Interviewer: The target is a helix-turn-helix transcriptional regulator from Alphaproteobacteria: MSESDREAIFTALADPCRRLILTRLQARNGQTLSQLCDGLTISRQAVTKHLKQLETANLVLSEKSGRERLHFLNPVPLRAVAIRWLERFDATPMGTLAQRRKSAR

The starting nanobody, numbered sequentially along its chain, is: EVQLVESGGGLVQPGGSLTLSCAASGFTFIILATAWYRQAPGKKRELVAGVAILGITKYMDSVKGRFTISRDNAKNSVYLQMNSLRAEDTAVYYCAAADILDPDYAYWGQGTLVTVSS

Here is the predicted structure of the unmutated complex.
């Protein structure tokens, strides 16, 4: 996985609506746009835009099933970035503890 | 302020079990990943187990089948169930977490000592 691929994933995950969509797909994979919109406070157009961004980042896949388009979570790229993050700190000197306050937001 | 507070360490017999807990507070967004690391005296720190967003897990080879990491998002807590403990598992165990908006940094707890001895 390239550096730019990794950054695209983090950029896609920065939006809370996109994170919510992924959480819904994790809970129930294979949903239509209408099902994903149900219970959300944003417009159908906004959800469509978020889905397109997630597909571009390879975090969501879609497939036609009859007259509907179903959306599926793709966990593979997320697994790659999560593993890389976890391995980054396994040999880190104790000085890493001094960085925790800089990340409060 | 983000804080991680570990608990559950102690002295245990070989073959015994412990559950480590890590309570996280002060995060304003979703936690990207949480993990347990350990460091024995004179050794480098090593990843023991991690759980990331969407339930993605990783274990070091020597703990697979013996340790289980789990996350309770409602409580902002992560747990490490340690079974079939061995002397080699003796270490200070540290909880670490990353915020999804700042993935280049990790927050660390203070550590909790696990001693496996007769």
């Amino acid at each position: 996985m390239s550096e730019s691929d990794r950054e695209a994933i983090f950029t896609a995950l920065a939006d809370p609506c996109r994170r919510l969509i992924l959480t819904r797909l994790q809970a129930r994979n294979g949903q239509t746009l209408s099902q994903l919109c149900d219970g959300l406070t944003i417009s159908r157009q906004a959800v469509t835009k978020h889905l397109k961004q997630l597909e571009t980042a390879n975090l969501v896949l879609s497939e036609k099933s009859g007259r509907e388009r179903l959306h599926f979570l793709n966990p593979v790229p997320l697994r790659a970035v999560a593993i890389r993050w976890l391995e980054r700190f396994d040999a880190t000197p104790m000085g890493t503890l001094a960085q925790r306050r800089k990340s409060a937001r | 302020e983000v804080q991680l507070v570990e608990s559950g360490g102690g002295l245990v017999q070989p073959g015994g079990s412990l559950t480590l807990s890590c309570a996280a507070s002060g995060f304003t967004f979703i936690i990207l990943a949480t993990a347990w690391y350990r460091q024995a005296p004179g050794k480098k720190r090593e990843l023991v187990a991690g759980v990331a967003i969407l339930g993605i897990t990783k274990y070091m080879d020597s703990v697979k089948g013996r340790f289980t990491i789990s996350r309770d998002n409602a409580k902002n807590s992560v747990y490490l169930q340690m079974n079939s403990l061995r002397a080699e598992d003796t270490a200070v165990y540290y909880c670490a977490a990353a915020d999804i908006l700042d993935p280049d940094y990790a927050y660390w707890g203070q550590g909790t000592l696990v001693t496996v001895s007769s």

Designer: Every structure and binding effect we discuss is computed, not measured.

Interviewer: What does A52F do in the binder's CDR2?

Designer: Predicted affinity is higher, and this becomes the parent sequence. Alanine touches target A82, whereas phenylalanine also reaches L78 and W85. The ring probably fills this hydrophobic patch better, although binder L54 loses its packing against target Q26 and L73.

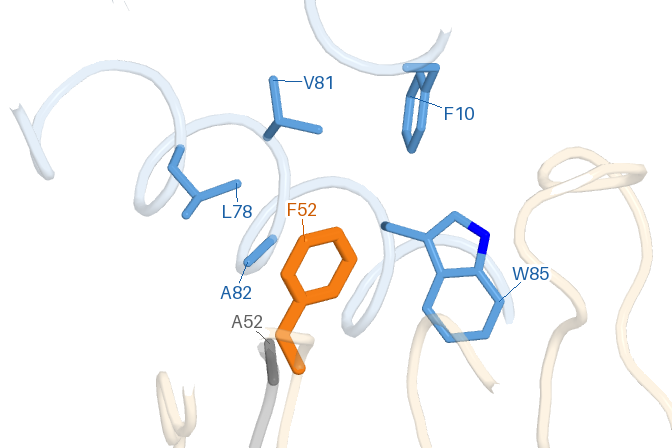
A52F beside target L78, A82 and W85, with the old side chain gray, the new one orange and target residues blue. In every panel, a dashed line is a polar contact in that particular model; the discussion ignores those that don't recur across predictions.

Interviewer: How about I30F and T34M in CDR1, with Y105K in CDR3?

Designer: The modelled interaction gets stronger, and all three carry forward. F30 still rests against target R19, M34 has no lasting contact, and K105 only grazes target W85 and F89, as tyrosine does. Binder I53 gains target L78, and binder L54 recovers its lost packing. No substitution can be credited individually.

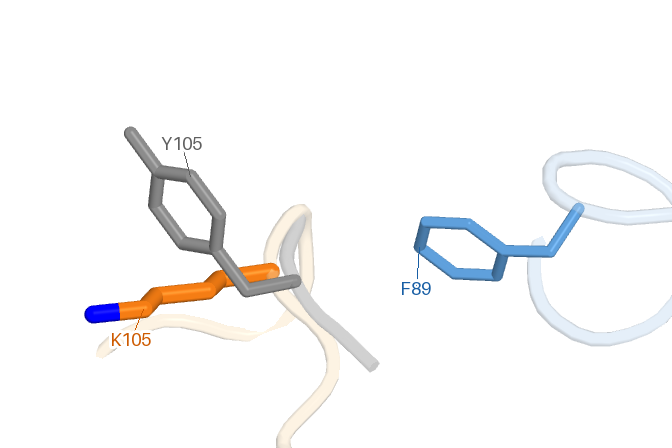
Y105K near target F89.

Interviewer: And L32F in CDR1?

Designer: Predicted affinity is much lower, so the parent sequence stays. Leucine sits against target F10, but with phenylalanine the binder has no reliable placement. The larger ring may be hard to accommodate in this particular sequence.

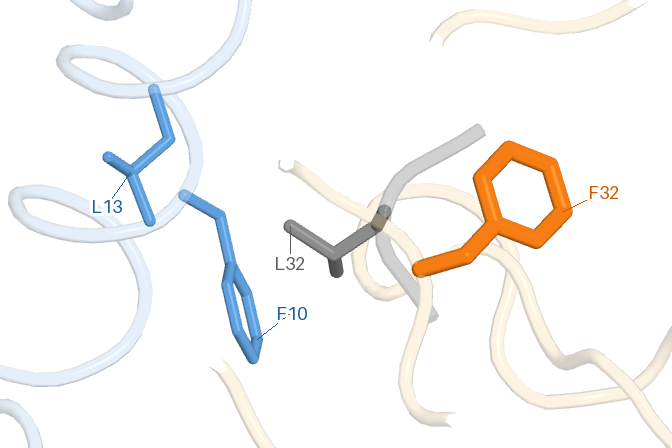
L32F beside target F10 and L13.

Interviewer: What about F30D, I56V and I100L, one in each CDR?

Designer: That design is computed to be strongly unfavorable. D30 trades packing against target R19 for a salt bridge, and V56 adds target A82. However, L100 loses target A14, while binder I53 and L54 lose target L78 and L73, respectively. The charge pair may not repay the lost hydrophobic contact.

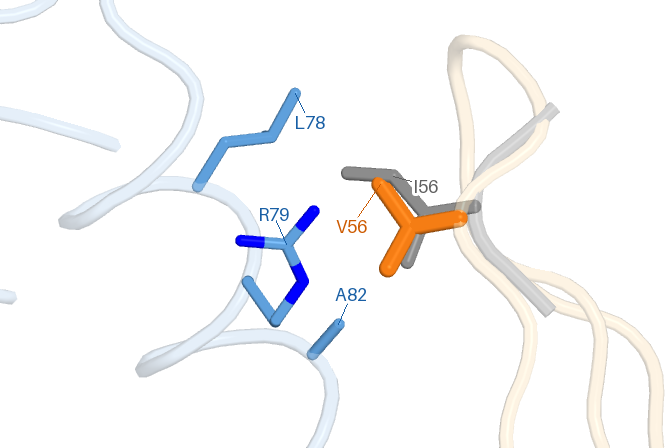
I56V beside target L78, R79 and A82.

Interviewer: What happens with F30E plus G50F and L54Q in CDR2?

Designer: The modelled interaction gets far weaker, with no dependable binding arrangement. In the parent sequence, L54 nestles among target L22, T23, Q26, L73 and L78, a largely nonpolar site that may suit glutamine poorly. Charge at binder position 30 or added bulk near target L86 could also contribute.

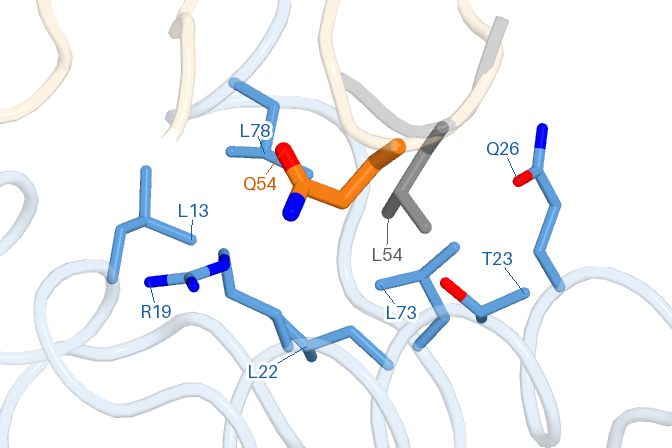
L54Q among target L22, T23, Q26, L73 and L78.

Interviewer: How do I53E and I56W in CDR2 fare with D104W in CDR3?

Designer: Predicted affinity drops sharply. I53 lies against target L13, R19 and L78, whereas glutamate merely brushes Q26. W56 exchanges target L78 for I83. W104 gains packing but gives up the salt bridge to target R6, and the binder shifts. Bulk apparently cannot offset the loss of matched chemistry.

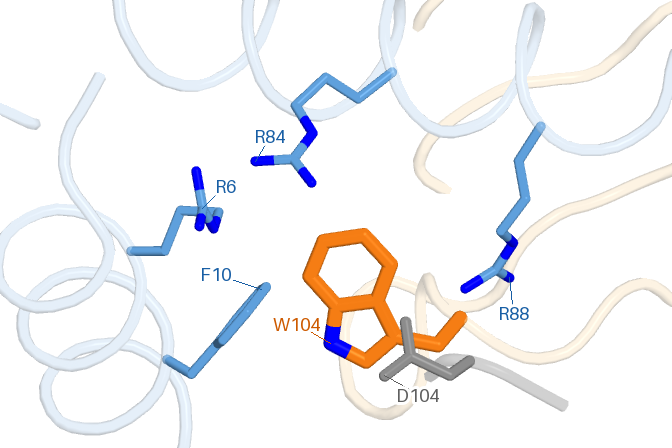
D104W beside target R6, F10 and R88.

Interviewer: What do F52H and T57I in CDR2 do alongside A96V in CDR3?

Designer: They are computed to be highly unfavorable, leaving the binder's placement uncertain. T57 and A96 hardly meet the target in the parent sequence, while F52 contacts target L78, V81 and A82. The more polar histidine is therefore a plausible cause, though not an isolated one.

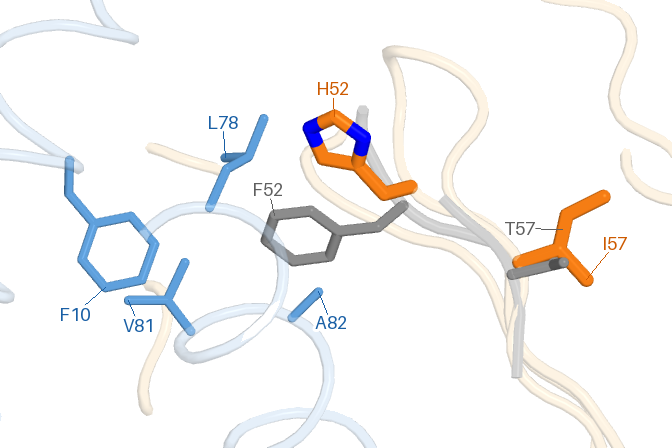
F52H and T57I laid onto the parent sequence's pose, near target L78, V81 and A82.

Interviewer: And L32I and A33K in CDR1, with I56V?

Designer: Predicted affinity is far lower, and no convincing complex emerges. The small A33 sits against target W85, where a long, charged lysine may not fit. The other substitutions could disturb packing at target F10, L78 and R79.

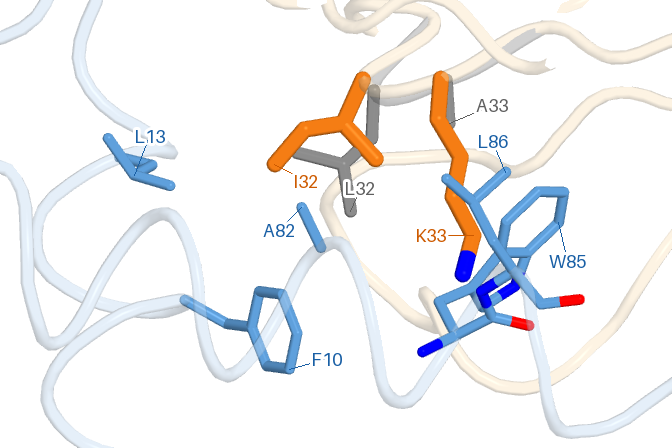
A33K and L32I laid onto the parent sequence's pose, near target F10 and W85.

Interviewer: What if F30I, F52A and K105Y restore those starting residues?

Designer: The modelled interaction weakens greatly. I30 keeps target R19, and Y105 gains a hydrogen bond to the backbone of target A98, but A52 scarcely reaches target A82. Given the earlier result for A52F alone, losing that ring probably matters.

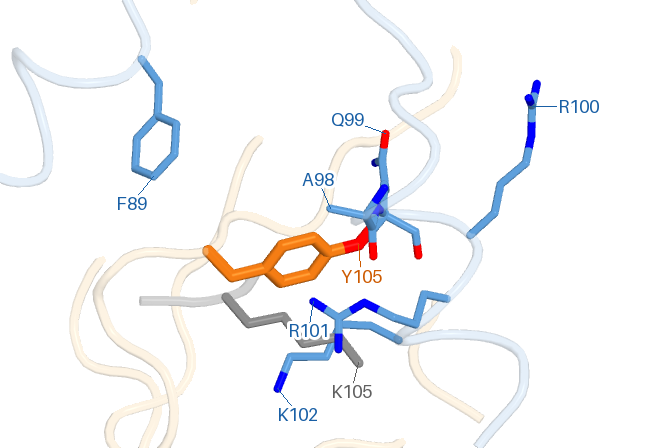
K105Y near target F89 and A98.

Interviewer: How does the design with F30P, F52V and I100V compare?

Designer: It is computed to be very unfavorable. P30 retains target R19 and V100 adds target F10, but V52 keeps only target A82. Binder I53 and L54 also lose target L78, suggesting that CDR2 packing loosens more widely.

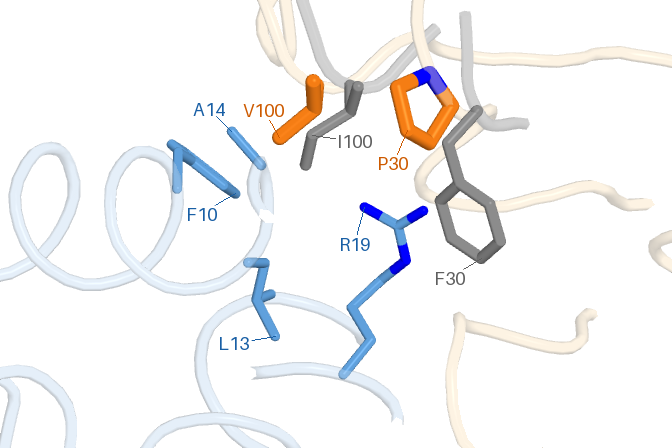
I100V and F30P beside target F10, L13, A14 and R19.

Interviewer: And F52V with K58Y, also in CDR2, and K105Y?

Designer: Predicted affinity is much lower. V52 again reaches only target A82. Y58 meets target L86, giving up I83 and the salt bridge to E87, while Y105 makes only glancing contact. The binder shifts, possibly because CDR2 is less well anchored.

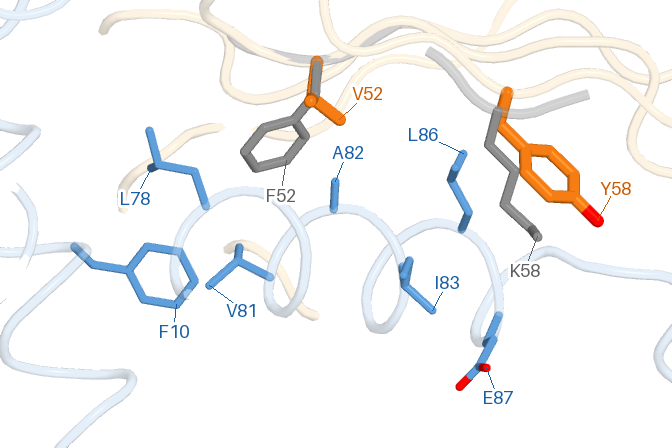
K58Y and F52V near target A82, I83, L86 and E87.

Interviewer: What comes of F29S and L32F in CDR1, with D99E in CDR3?

Designer: The modelled interaction gets stronger, making this the parent sequence. F32 keeps target F10 and adds W85. Binder F52 exchanges target L78 and V81 for W85 and L86, and binder K58 moves from target I83 to L86. Since L32F alone is strongly unfavorable, S29 or E99 may help the loops accommodate it. Neither position steadily touches the target before or after, so the contacts do not explain how.

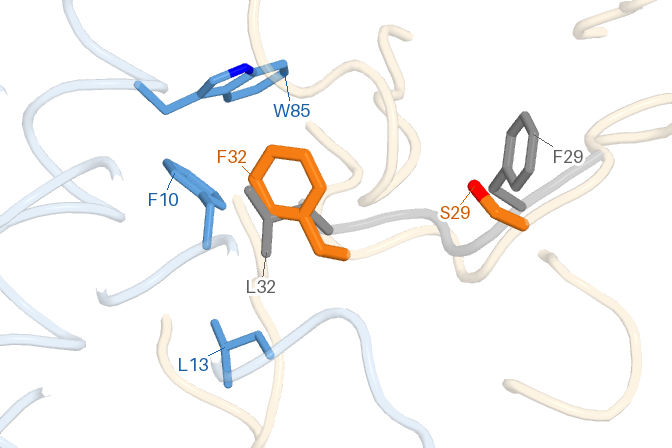
L32F and F29S with target F10, L13 and W85.

Interviewer: What does I100V do by itself?

Designer: Predicted affinity is about the same, so the parent sequence stays. Both side chains contact target F10, L13 and A14, suggesting that isoleucine's extra carbon is dispensable.

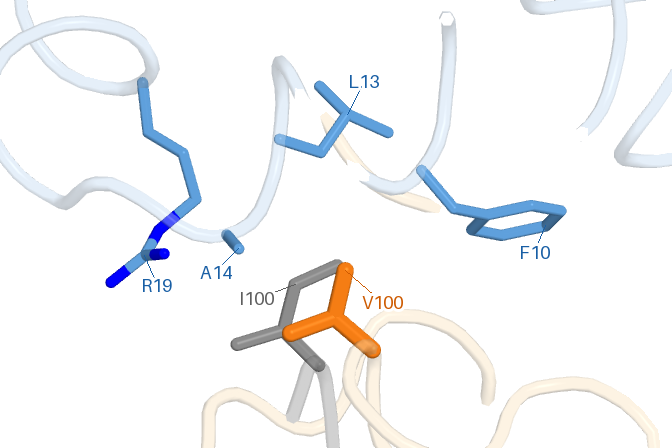
I100V beside target F10, L13 and A14.

Interviewer: And L101S, next along CDR3?

Designer: It is computed to be roughly neutral and is not kept. Leucine only skims target A14 and serine makes no lasting contact, so there is probably little to lose.

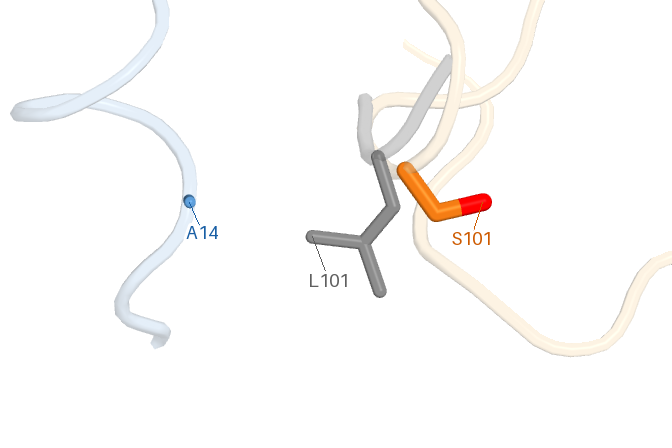
L101S near target A14.

Interviewer: What about A33G, K58H and I100V together?

Designer: Predicted affinity is higher, and all three join the parent sequence. G33 gives up target W85, which binder A106 now touches. H58 keeps target L86 and adds I83, while binder Y37 gains target D90. V100 keeps the same partners and is neutral alone, which hints that the other substitutions, or the combination, are responsible.

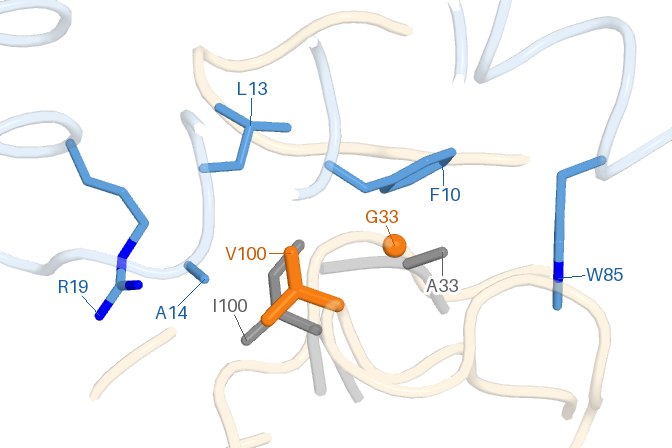
I100V and A33G near target F10, L13, A14 and W85.

Interviewer: How do F52M, L54D and I56F fare in CDR2?

Designer: The modelled interaction gets far weaker, with no trustworthy placement, so none is kept. Aspartate would bring charge among target L22, L73 and L78, methionine removes the ring beside target W85, and F56 may crowd target L78 and R79. Their effects cannot be separated.

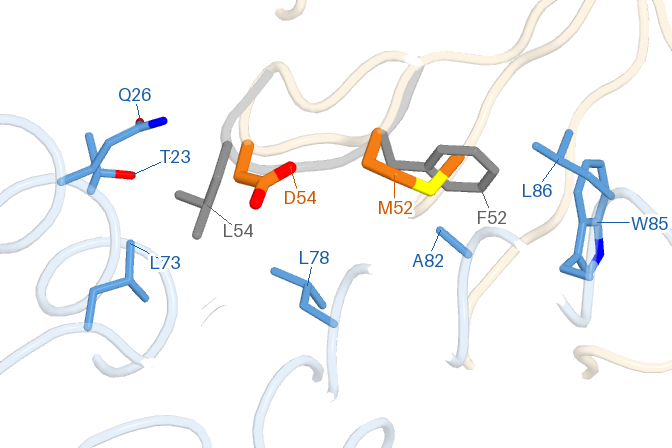
L54D and F52M laid onto the parent sequence's pose, near target Q26, L73, L78 and W85.

Interviewer: Which design is best overall?

Designer: The one carrying F29S, I30F, L32F, A33G, T34M, A52F, K58H, D99E, I100V and Y105K. Its predicted affinity is far higher than at the start, and its interface is confidently modelled: EVQLVESGGGLVQPGGSLTLSCAASGFTSFIFGMAWYRQAPGKKRELVAGVFILGITHYMDSVKGRFTISRDNAKNSVYLQMNSLRAEDTAVYYCAAAEVLDPDKAYWGQGTLVTVSS

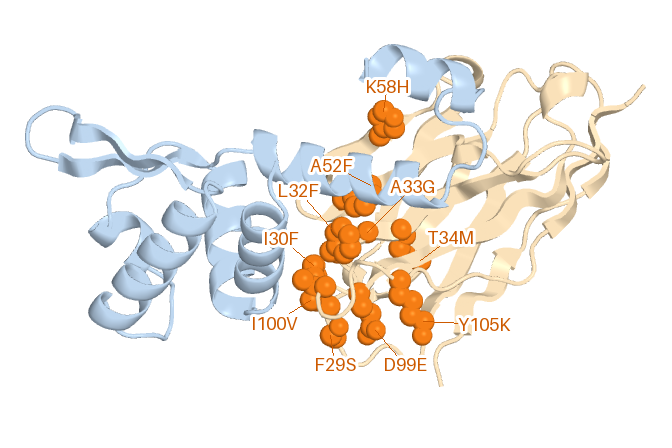
The whole final complex, with the target pale blue, the binder pale orange and side chains that differ from the start as orange spheres.

Interviewer: What does this target want from a binder?

Designer: The predictions favor hydrophobic coverage of its helices. The clearest case is binder F52, against target A82, W85 and L86. Nonpolar binder I53, L54 and I56 surround target L78, while binder F30 meets target R19 and binder H58 meets target I83. Valine or isoleucine at binder position 100 suits target F10, L13 and A14. Binder F32 also covers target F10, but is favored only with accompanying substitutions.

Around these, the best design keeps binder D104 paired with target R6, and framework Y37, R45 and W108 around target F89, although those framework positions are never varied.

The predictions argue against shrinking binder F52, putting polar or charged residues at 30, 53 or 54, placing lysine at 33, or replacing the acid at 104. Most of these warnings come from combined substitutions, so each remains an inference.